Designing an antibody Fv against a DUF1905 protein

This site on a DUF1905 domain-containing protein from Pseudomonadota mixes aromatic rings with charged side chains and loop backbone. A binder must cover the greasy surfaces without stripping polar groups of water and leaving them unpaired. Nothing here is measured: all structures and outcomes are computed predictions.

Target sequence: MLDETFRAKVWTQESTGAWHFVTLPANLSKRIRTLTAGQLKPFGSFRVKARTGLTRWETSLFHDSKRDAFLLPVKADVRRKEKIKIGDAIEVSVSFDLPG

Starting design: VH: DVQLQESGPSLVKPSQTLSLTCSVTGDSVSRYSWSWIRKFPGNRLEYMGYVSAGGSTVYNPSLKSRISITRDTSKNQYYLDLNSVTTEDTATYYCANMDFDYWGQGTLVTVSA VL: DIVLTQSPATLSVTPGNSVSLSCRASQSVDFMLHWYQQKSHESPRLLIKFVTISLSGIPSRFSGSGSGTDFTLSINSVETEDFGMYFCQQSLSDHLTFGGGTKLEIK

A model of the two together, with the target as the first chain:
Amino acid sequence: MLDETFRAKVWTQESTGAWHFVTLPANLSKRIRTLTAGQLKPFGSFRVKARTGLTRWETSLFHDSKRDAFLLPVKADVRRKEKIKIGDAIEVSVSFDLPG
Amino acid sequence: DVQLQESGPSLVKPSQTLSLTCSVTGDSVSRYSWSWIRKFPGNRLEYMGYVSAGGSTVYNPSLKSRISITRDTSKNQYYLDLNSVTTEDTATYYCANMDFDYWGQGTLVTVSA
Amino acid sequence: DIVLTQSPATLSVTPGNSVSLSCRASQSVDFMLHWYQQKSHESPRLLIKFVTISLSGIPSRFSGSGSGTDFTLSINSVETEDFGMYFCQQSLSDHLTFGGGTKLEIK
């Protein structure tokens, strides 16, 4: 079981973007890539449980080779409940079971 | 930059095994996942499966009884074997990397008596 | 299987006009939806991954939107090099699937 907490700014690809993301820190991304290297799916994704503030959600991390880091989607209902906007720095926890 | 290239026979007879090689340069087949995809006449794409960095495989359920994806890390290659082919397996076969930003050129394989 | 239904099957457009291509999933695929372009005699080219994230070198006139089951690829001011096939693909399940494609052709 991995359970890690980090701070990151919320961003989107487009000015009206429907999807918001945080980028995991480089050192955490490298560690996760090493721990999951044997089972990364196509598009470099795997399922995680996420938490910010009082809100939990299930989603996937995915590896972005351009950034050499993992990205985490922050769903619209999570943003509404936690009053999160583009540019905000948030504290996020991710957890997943290690295989074997 | 990563490059992928498919190779193998262009003609296979029904009931035989279709065997293809994907040769990779610029990255290692021992890392990430590596996929096979095919395109049928009429522009239909079908995902066939992948081999993971750990060597495990995941296959399209409709092909599961006939497909094998393997690799040789010393040659930096991975392979597709499709058993018991029929004319319905005629397609252009592609290999692709984990992020699908690099694809081979594709190789047309015709299954004909 | 998660079925992706693309519409229209064929879209005729005069260069300079804008178009939207639809992809609908039989069940939610969350944000795990990707778009490809394939021109005659070429390999598929990944344009957009995870609904909205453009790959390096993709013209800004291409953009993606949607969530859950309904997704759209938009091409603002279509250029002559944009004609060809467009496919959506989901990667939520271990059995990845493609849509049937939309052919974008000159009007």

Binder residues carry HC for the heavy chain or LC for the light chain, and residues without a prefix belong to the target. Numbering runs sequentially along each chain and follows no antibody scheme.

1. Q: Is predicted binding increased, decreased or unchanged by HC G54S, HC D99E and LC L55A?

A: Increased, and all three carry forward. In CDR-H3, HC Glu99 keeps the aspartate's hydrogen bond to Ser65 and adds others to His63 and the Ser65 backbone. Its longer reach may outweigh both its closeness to the like-charged Asp64 and the backbone bond to Gly38 that HC Ser54 gives up. LC position 55 makes no steady contact either way.

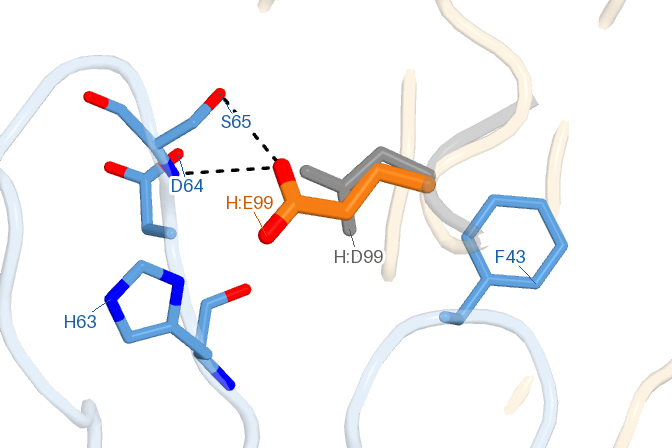
HC D99E is shown with Phe43, His63, Asp64 and Ser65, the old side chain in gray, the new in orange and target residues in blue. Only one of the repeated predictions is pictured each time, with dashes for its possible hydrogen bonds; the description keeps to bonds found in a majority of the models.

2. Q: True or false: LC D30E, LC S54G and LC D94N would cost the binder some binding.

A: False; predicted binding is about the same, and the substitutions are not kept. LC Glu30 gains a salt bridge to Arg47, while LC Asn94 trades one with Lys41 for a hydrogen bond. LC Gly54 loses the serine's hydrogen bonds to Gln13. Gains and losses plausibly cancel.

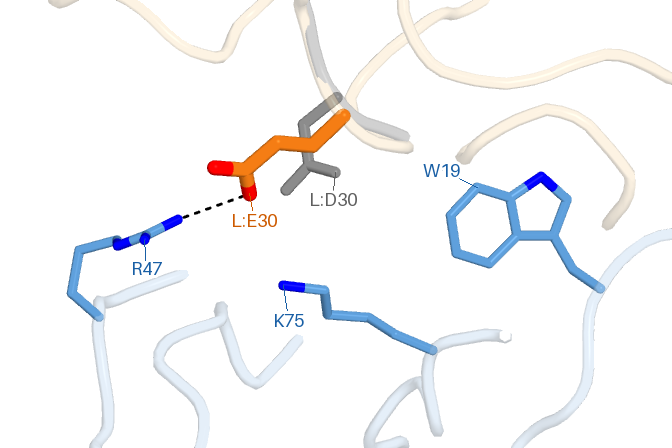
LC D30E is shown with Trp19, Arg47 and Lys75.

3. Q: If the best design so far acquires HC F100W and LC F31Q, which way would binding move?

A: Sharply downward, the prediction says, so neither is kept. In CDR-L1, LC Phe31 lies against Trp19, Ser60, Phe62 and Pro73, whereas glutamine holds only Trp19 and Pro73. HC Trp100 still meets Pro42 and Phe43, but LC Leu46 loses Phe43. Either the missing ring or the added bulk could be responsible.

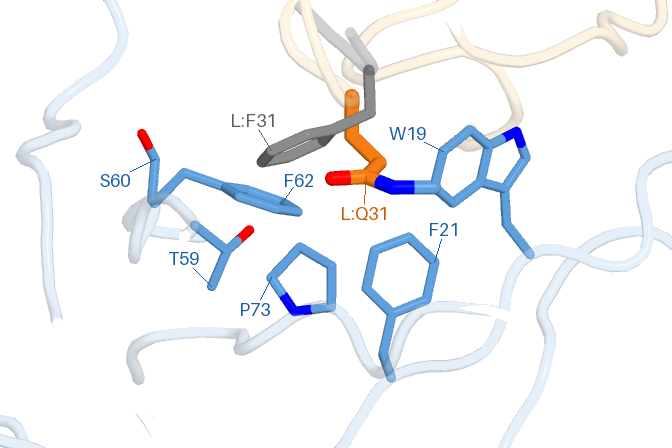
LC F31Q is shown with Trp19, Ser60, Phe62 and Pro73.

4. Q: Do HC S52K, HC F100V and LC F31D leave binding increased, decreased or unchanged?

A: Greatly decreased in the prediction, and all are dropped. LC Asp31 retains only Trp19, and its charge probably suits this hydrophobic patch poorly. The smaller HC Val100 keeps Phe43 but loses Pro42, and HC Glu99 loses its bonds to Ser65. A new contact between HC Lys52 and Gln39 does not rescue the set.

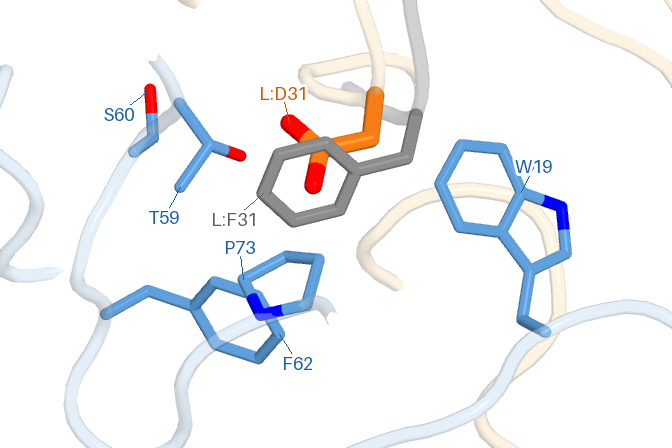
LC F31D appears beside Trp19, Ser60, Phe62 and Pro73.

5. Q: True or false: LC F31Q with LC V51F would weaken binding.

A: True, much predicted binding is lost, and the pair is discarded. LC Gln31 touches Trp19 and Phe62 but gives up Ser60 and Pro73. In CDR-L2, LC Phe51 meets Trp19 as valine does, while LC Ser67 loses that contact. A ring added nearby apparently cannot replace the one removed.

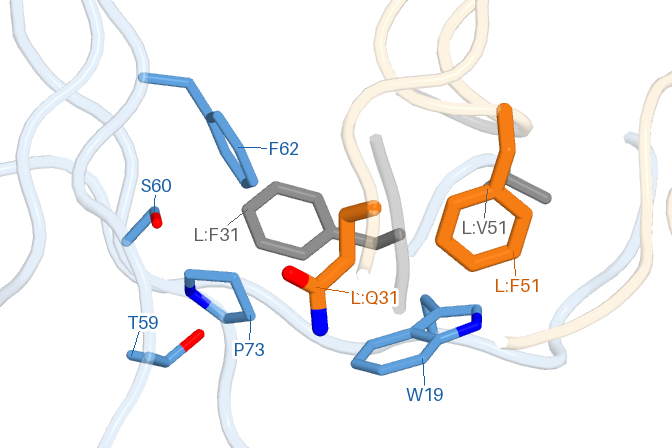
LC F31Q and LC V51F are shown with Trp19, Ser60, Phe62 and Pro73.

6. Q: Suppose the design takes on HC Y32R, LC F50Y and LC L96F. Where would binding go?

A: Far downward, as modelled, so none stays. In CDR-H1, HC Tyr32 rests on Arg33 and hydrogen-bonds to it; arginine replaces both interactions with a nearby like charge. LC Tyr50 adds a bond to the Phe43 backbone and LC Phe96 reaches Phe43, yet LC Leu46 loses it. Crowding around that ring may contribute.

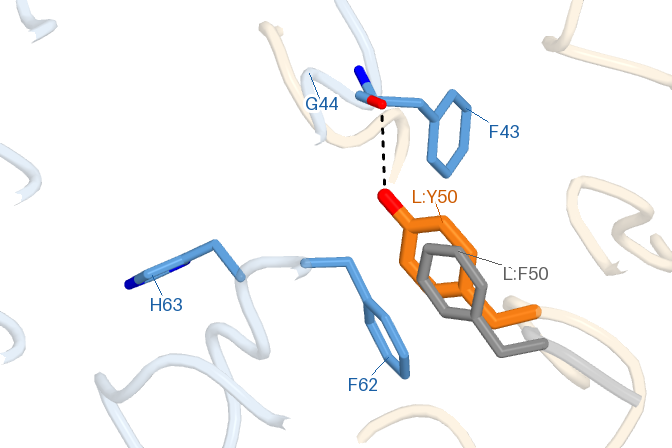
LC F50Y is shown with Phe43, Gly44, Phe62 and His63.

7. Q: Would you class binding after HC D101E, LC Q89T and LC L96D as increased, decreased or unchanged?

A: Decreased, by prediction, and the set is dropped. In CDR-L3, LC Leu96 sits against Pro42, while aspartate only grazes it and likely pays for bringing a charge near nonpolar rings. The salt bridge from LC Asp94 to Lys41 also goes. LC Thr89 keeps the Phe43 contact, and HC Glu101 has no steady target partner.

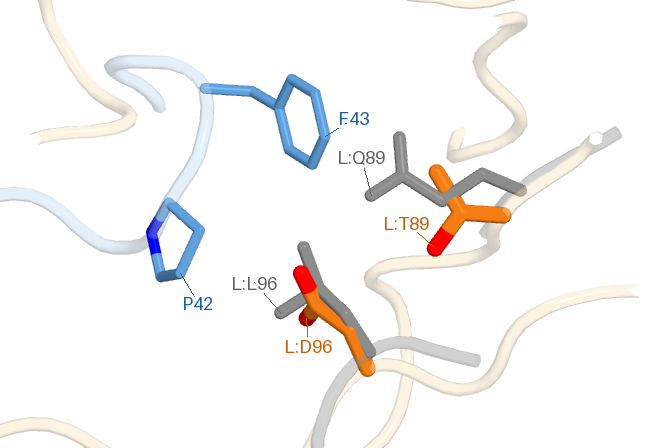
LC L96D and LC Q89T appear beside Pro42 and Phe43.

8. Q: True or false: HC Y32R, HC S33A and LC K49L would sacrifice some binding.

A: True, predicted binding falls, and none is retained. Leucine cannot make the salt bridge that framework residue LC Lys49 forms with Asp64. HC Arg32 loses the tyrosine's hold on Arg33, and HC Glu99 loses its bonds to His63 and Ser65. HC position 33 remains marginal, so the polar losses seem the likelier cause.

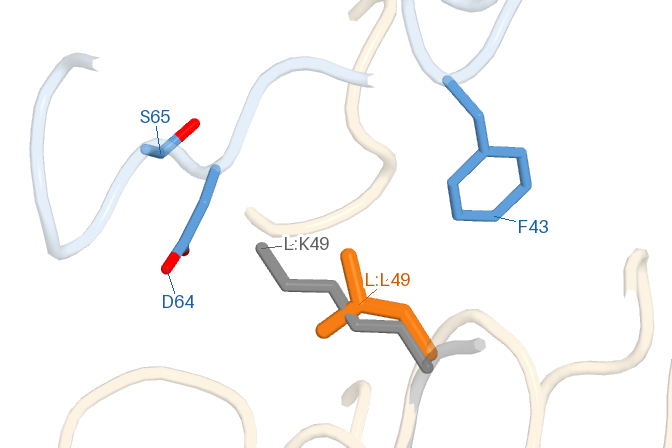
LC K49L is shown with Phe43, Asp64 and Ser65.

9. Q: If HC S33T and HC M98E enter the best design so far, which direction would binding take?

A: Upward, according to the prediction, and both carry forward. Where serine only brushes the target loop, HC Thr33 bonds to the Leu40 backbone and rests on Pro42, fitting its mix of hydroxyl and methyl groups. HC Glu98 trades methionine's Leu40 contact for a salt bridge with Arg33, keeping the backbone bond to Phe43. Either substitution could supply the gain.

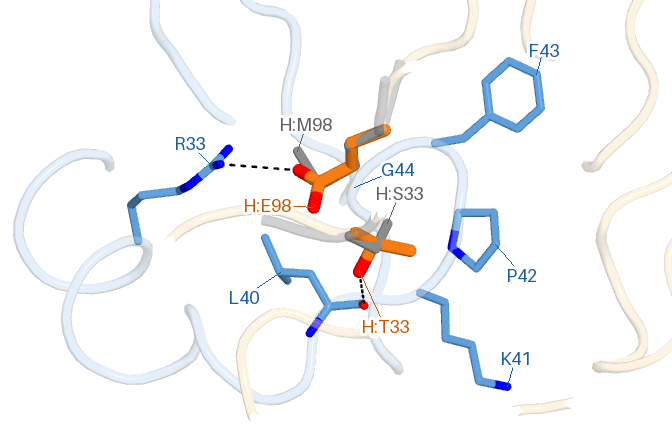
HC M98E and HC S33T are shown with Arg33, Leu40, Pro42 and Phe43.

10. Q: Is binding increased, decreased or unchanged with HC R31T, HC Y32K and LC L92R?

A: Increased, as computed, and all three are kept. HC Thr31 bonds through its backbone to Arg33, which the old arginine hardly reaches. HC Lys32 still lies against Arg33 but loses the tyrosine's hydrogen bond and brings a like charge. LC Arg92 puts another positive charge near Arg47, where leucine has no steady contact. These contacts do not readily explain the gain.

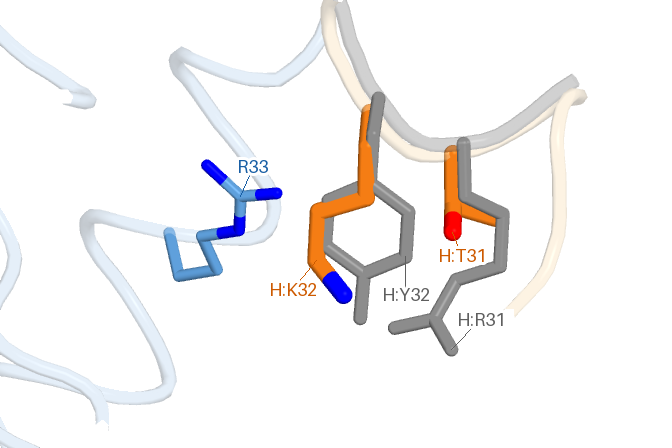
HC Y32K and HC R31T appear beside Arg33.

11. Q: True or false: HC S52N and LC V51T would cost some binding.

A: False; modelled binding holds about level, and the pair is not adopted. In CDR-H2, HC Asn52 turns a glancing contact with Gly38 into a hydrogen bond to its backbone, without evident benefit. LC Thr51, similar in shape to valine, preserves the contact with Trp19.

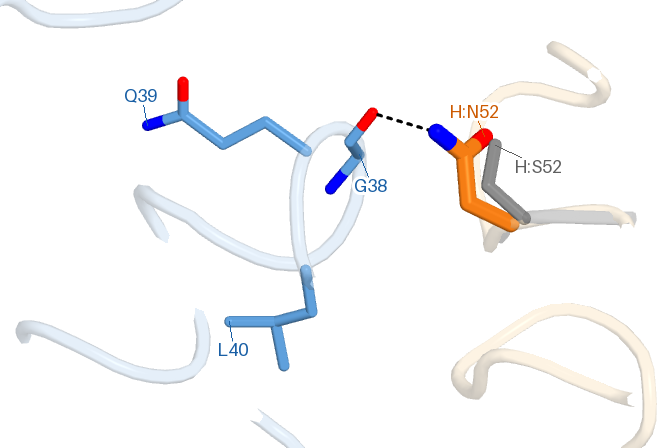
HC S52N is shown with Gly38, Gln39 and Leu40.

12. Q: Were the design to acquire HC F100I, LC F31Y and LC L96Y, how would binding move?

A: Steeply downward in the prediction, so all are set aside. LC Tyr31 keeps Trp19 and Pro73 but loses Ser60 and Phe62, perhaps because the hydroxyl shifts the ring. HC Ile100 still contacts Pro42 and Phe43, and LC Tyr96 still contacts Pro42, although their altered shapes may share the blame.

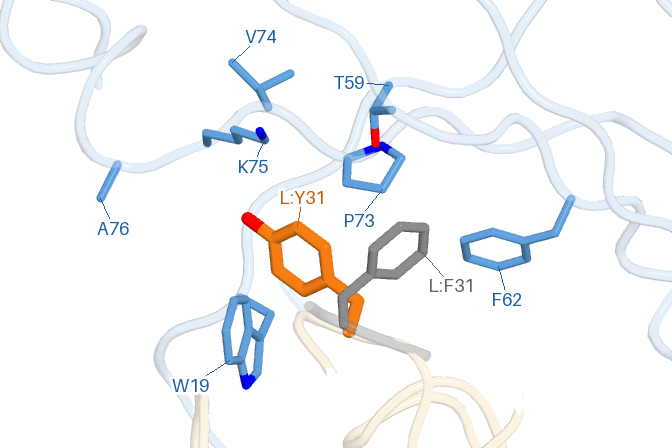
LC F31Y is shown with Trp19, Phe62 and Pro73.

13. Q: Do HC F100Y, HC D101P and LC V51T increase binding, decrease it or leave it unchanged?

A: They increase predicted binding and carry forward. HC Tyr100 leaves the phenylalanine's place on Pro42 and Phe43, bonding instead to Arg33 and, through its backbone, to Ser65. HC Glu98 now lies against Pro42 and Phe43, and HC Glu99 gains a salt bridge to Arg33. CDR-H3 seems to rearrange, possibly helped by HC Pro101, which has no steady contact itself. LC Thr51 stays on Trp19.

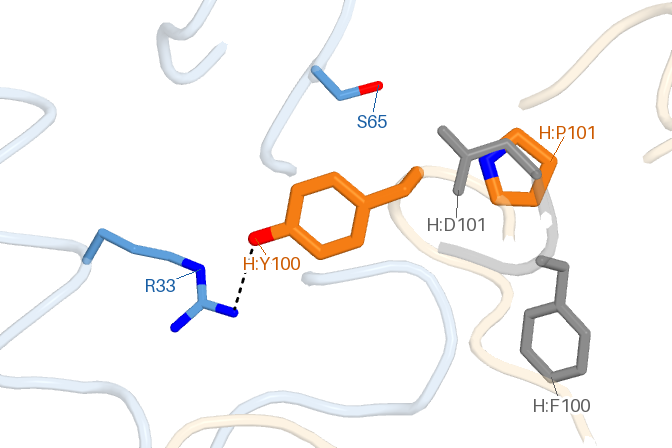
HC F100Y and HC D101P are shown with Arg33 and Ser65, the old binder laid onto the new pose.

14. Q: True or false: HC T33E and LC F31L would reduce binding.

A: True, the predicted loss is large, and neither is kept. HC Glu33 touches Lys41 and Pro42 but lacks threonine's bond to the Leu40 backbone, while HC Lys32 and HC Ala53 lose Arg33 and Ala37 respectively. LC Leu31 retains Trp19, Phe62 and Pro73, though it may fit them less well than a flat ring does.

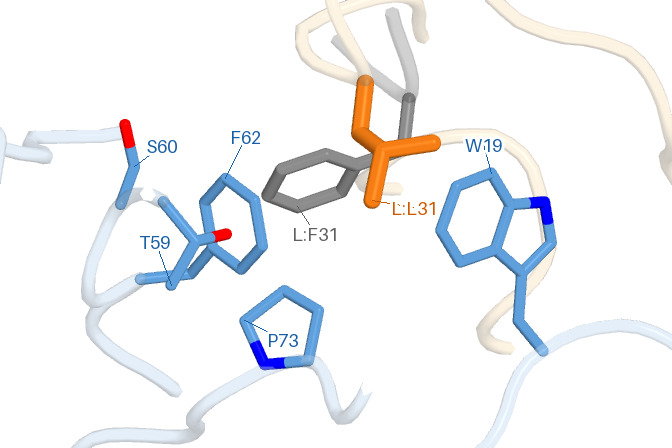
LC F31L appears beside Trp19, Phe62 and Pro73.

15. Q: With LC F31W, LC T51S and LC T52I added, which way would binding head?

A: Far downward, as computed, and the set is rejected. LC Trp31 keeps the phenylalanine's partners and adds Ser60, but LC Ser51 loses Trp19. LC Ile52 swaps Gln13 for Trp19, and neighbouring LC Ile53 loses Phe62 and Leu71. The larger side chains may push CDR-L2 out of position.

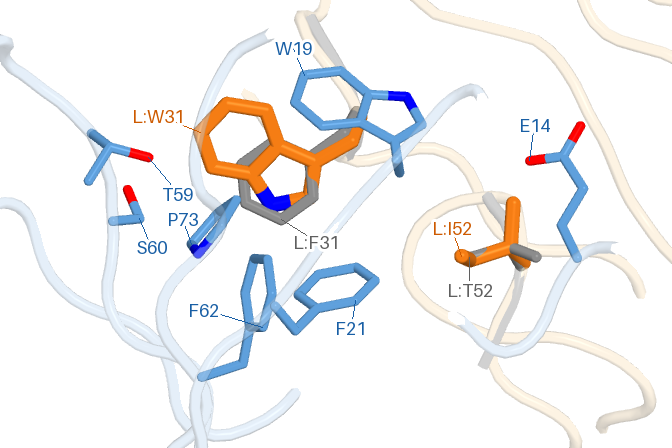
LC F31W and LC T52I are shown with Trp19, Phe21, Phe62 and Pro73.

16. Q: After HC Y100F, LC T51V and LC T52S, is binding increased, decreased or unchanged?

A: Greatly decreased, by prediction, so none is adopted. Lacking the hydroxyl, HC Phe100 loses Arg33 and Ser65 without regaining its earlier partners. LC Ser52 leaves Gln13 and Phe21 for Ala18 and a bond to the Trp19 backbone. LC Val51 still meets Trp19, making it the least likely cause.

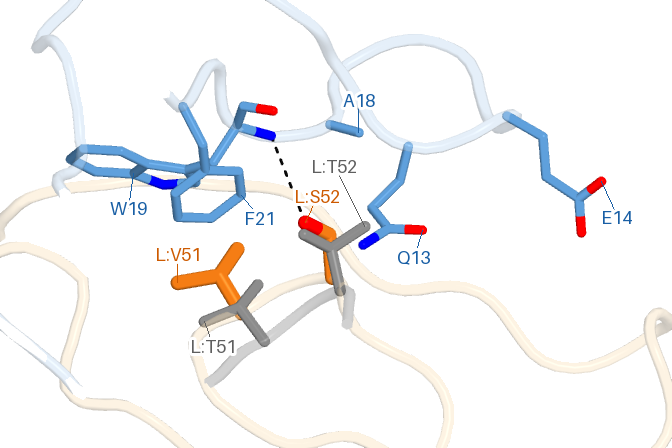
LC T52S and LC T51V are shown with Gln13, Ala18, Trp19 and Phe21.

17. Q: True or false: HC T31N, HC Y100F and LC T52S would cost the design binding.

A: True, modelled binding drops sharply, and these are discarded. HC Phe100 again has no steady contact, LC Ser52 loses Phe21 and only skims Gln13, and HC Asn31 gives up contacts that are already faint. This round shares HC Y100F and LC T52S with the previous one, which implicates them without separating their effects.

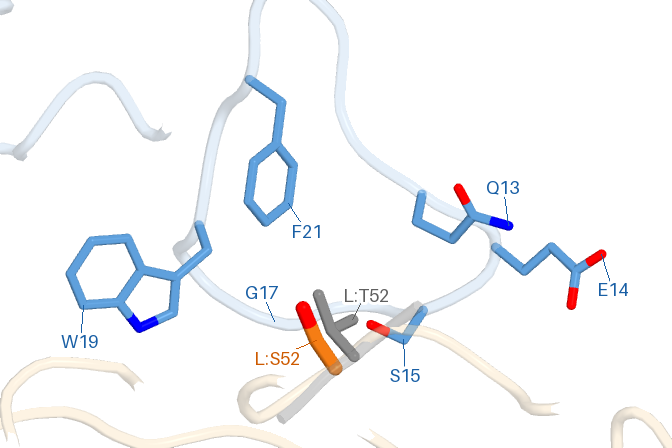
LC T52S appears beside Gln13, Ser15, Trp19 and Phe21.

The best design overall comes from round 13 and is predicted to bind far better than the start, with a confidently modelled interface. Its HC carries R31T, Y32K, S33T, G54S, M98E, D99E, F100Y and D101P, and its LC carries V51T, L55A and L92R.

Final design: VH: DVQLQESGPSLVKPSQTLSLTCSVTGDSVSTKTWSWIRKFPGNRLEYMGYVSASGSTVYNPSLKSRISITRDTSKNQYYLDLNSVTTEDTATYYCANEEYPYWGQGTLVTVSA VL: DIVLTQSPATLSVTPGNSVSLSCRASQSVDFMLHWYQQKSHESPRLLIKFTTISASGIPSRFSGSGSGTDFTLSINSVETEDFGMYFCQQSRSDHLTFGGGTKLEIK

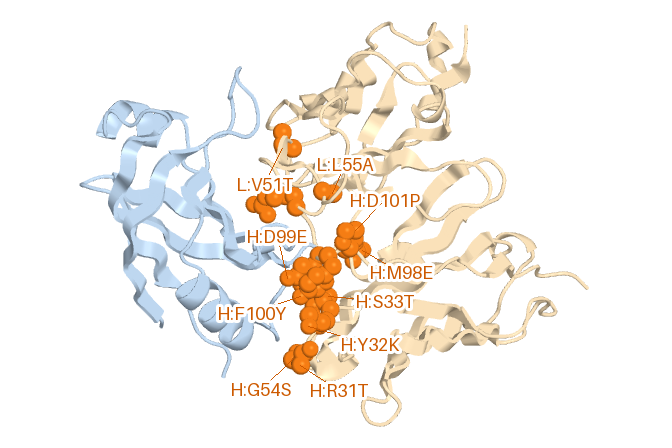
The whole final complex is shown with the target in pale blue, the binder in pale orange and side chains that differ from the start as orange spheres.

Because every round combines substitutions, preferences at single positions remain inferences. The predictions favor close-fitting cover for two hydrophobic patches. Around Trp19, Phe21, Phe62 and Pro73, this comes from the ring of LC Phe31 and the branched side chains of LC Thr51, LC Thr52 and LC Ile53. Around Pro42 and Phe43, it comes from aromatic and aliphatic residues including HC Tyr50, LC Leu46, LC Phe50 and LC Leu96.

Beside these patches, the predictions favor specific polar partners: HC Thr33 for the Leu40 backbone, the long acid HC Glu99 for Arg33 and His63, and the positive LC Lys49 for Asp64. In the final CDR-H3, with HC Glu98 and HC Pro101, they favor tyrosine at HC position 100, bonded to Arg33 and Ser65.

Above all, they argue against replacing LC Phe31, since every set that does so fares far worse, even with another aromatic residue. They also discourage a charge at LC position 96, extra bulk around Phe43, and trimming LC Thr51 or LC Thr52 to serine.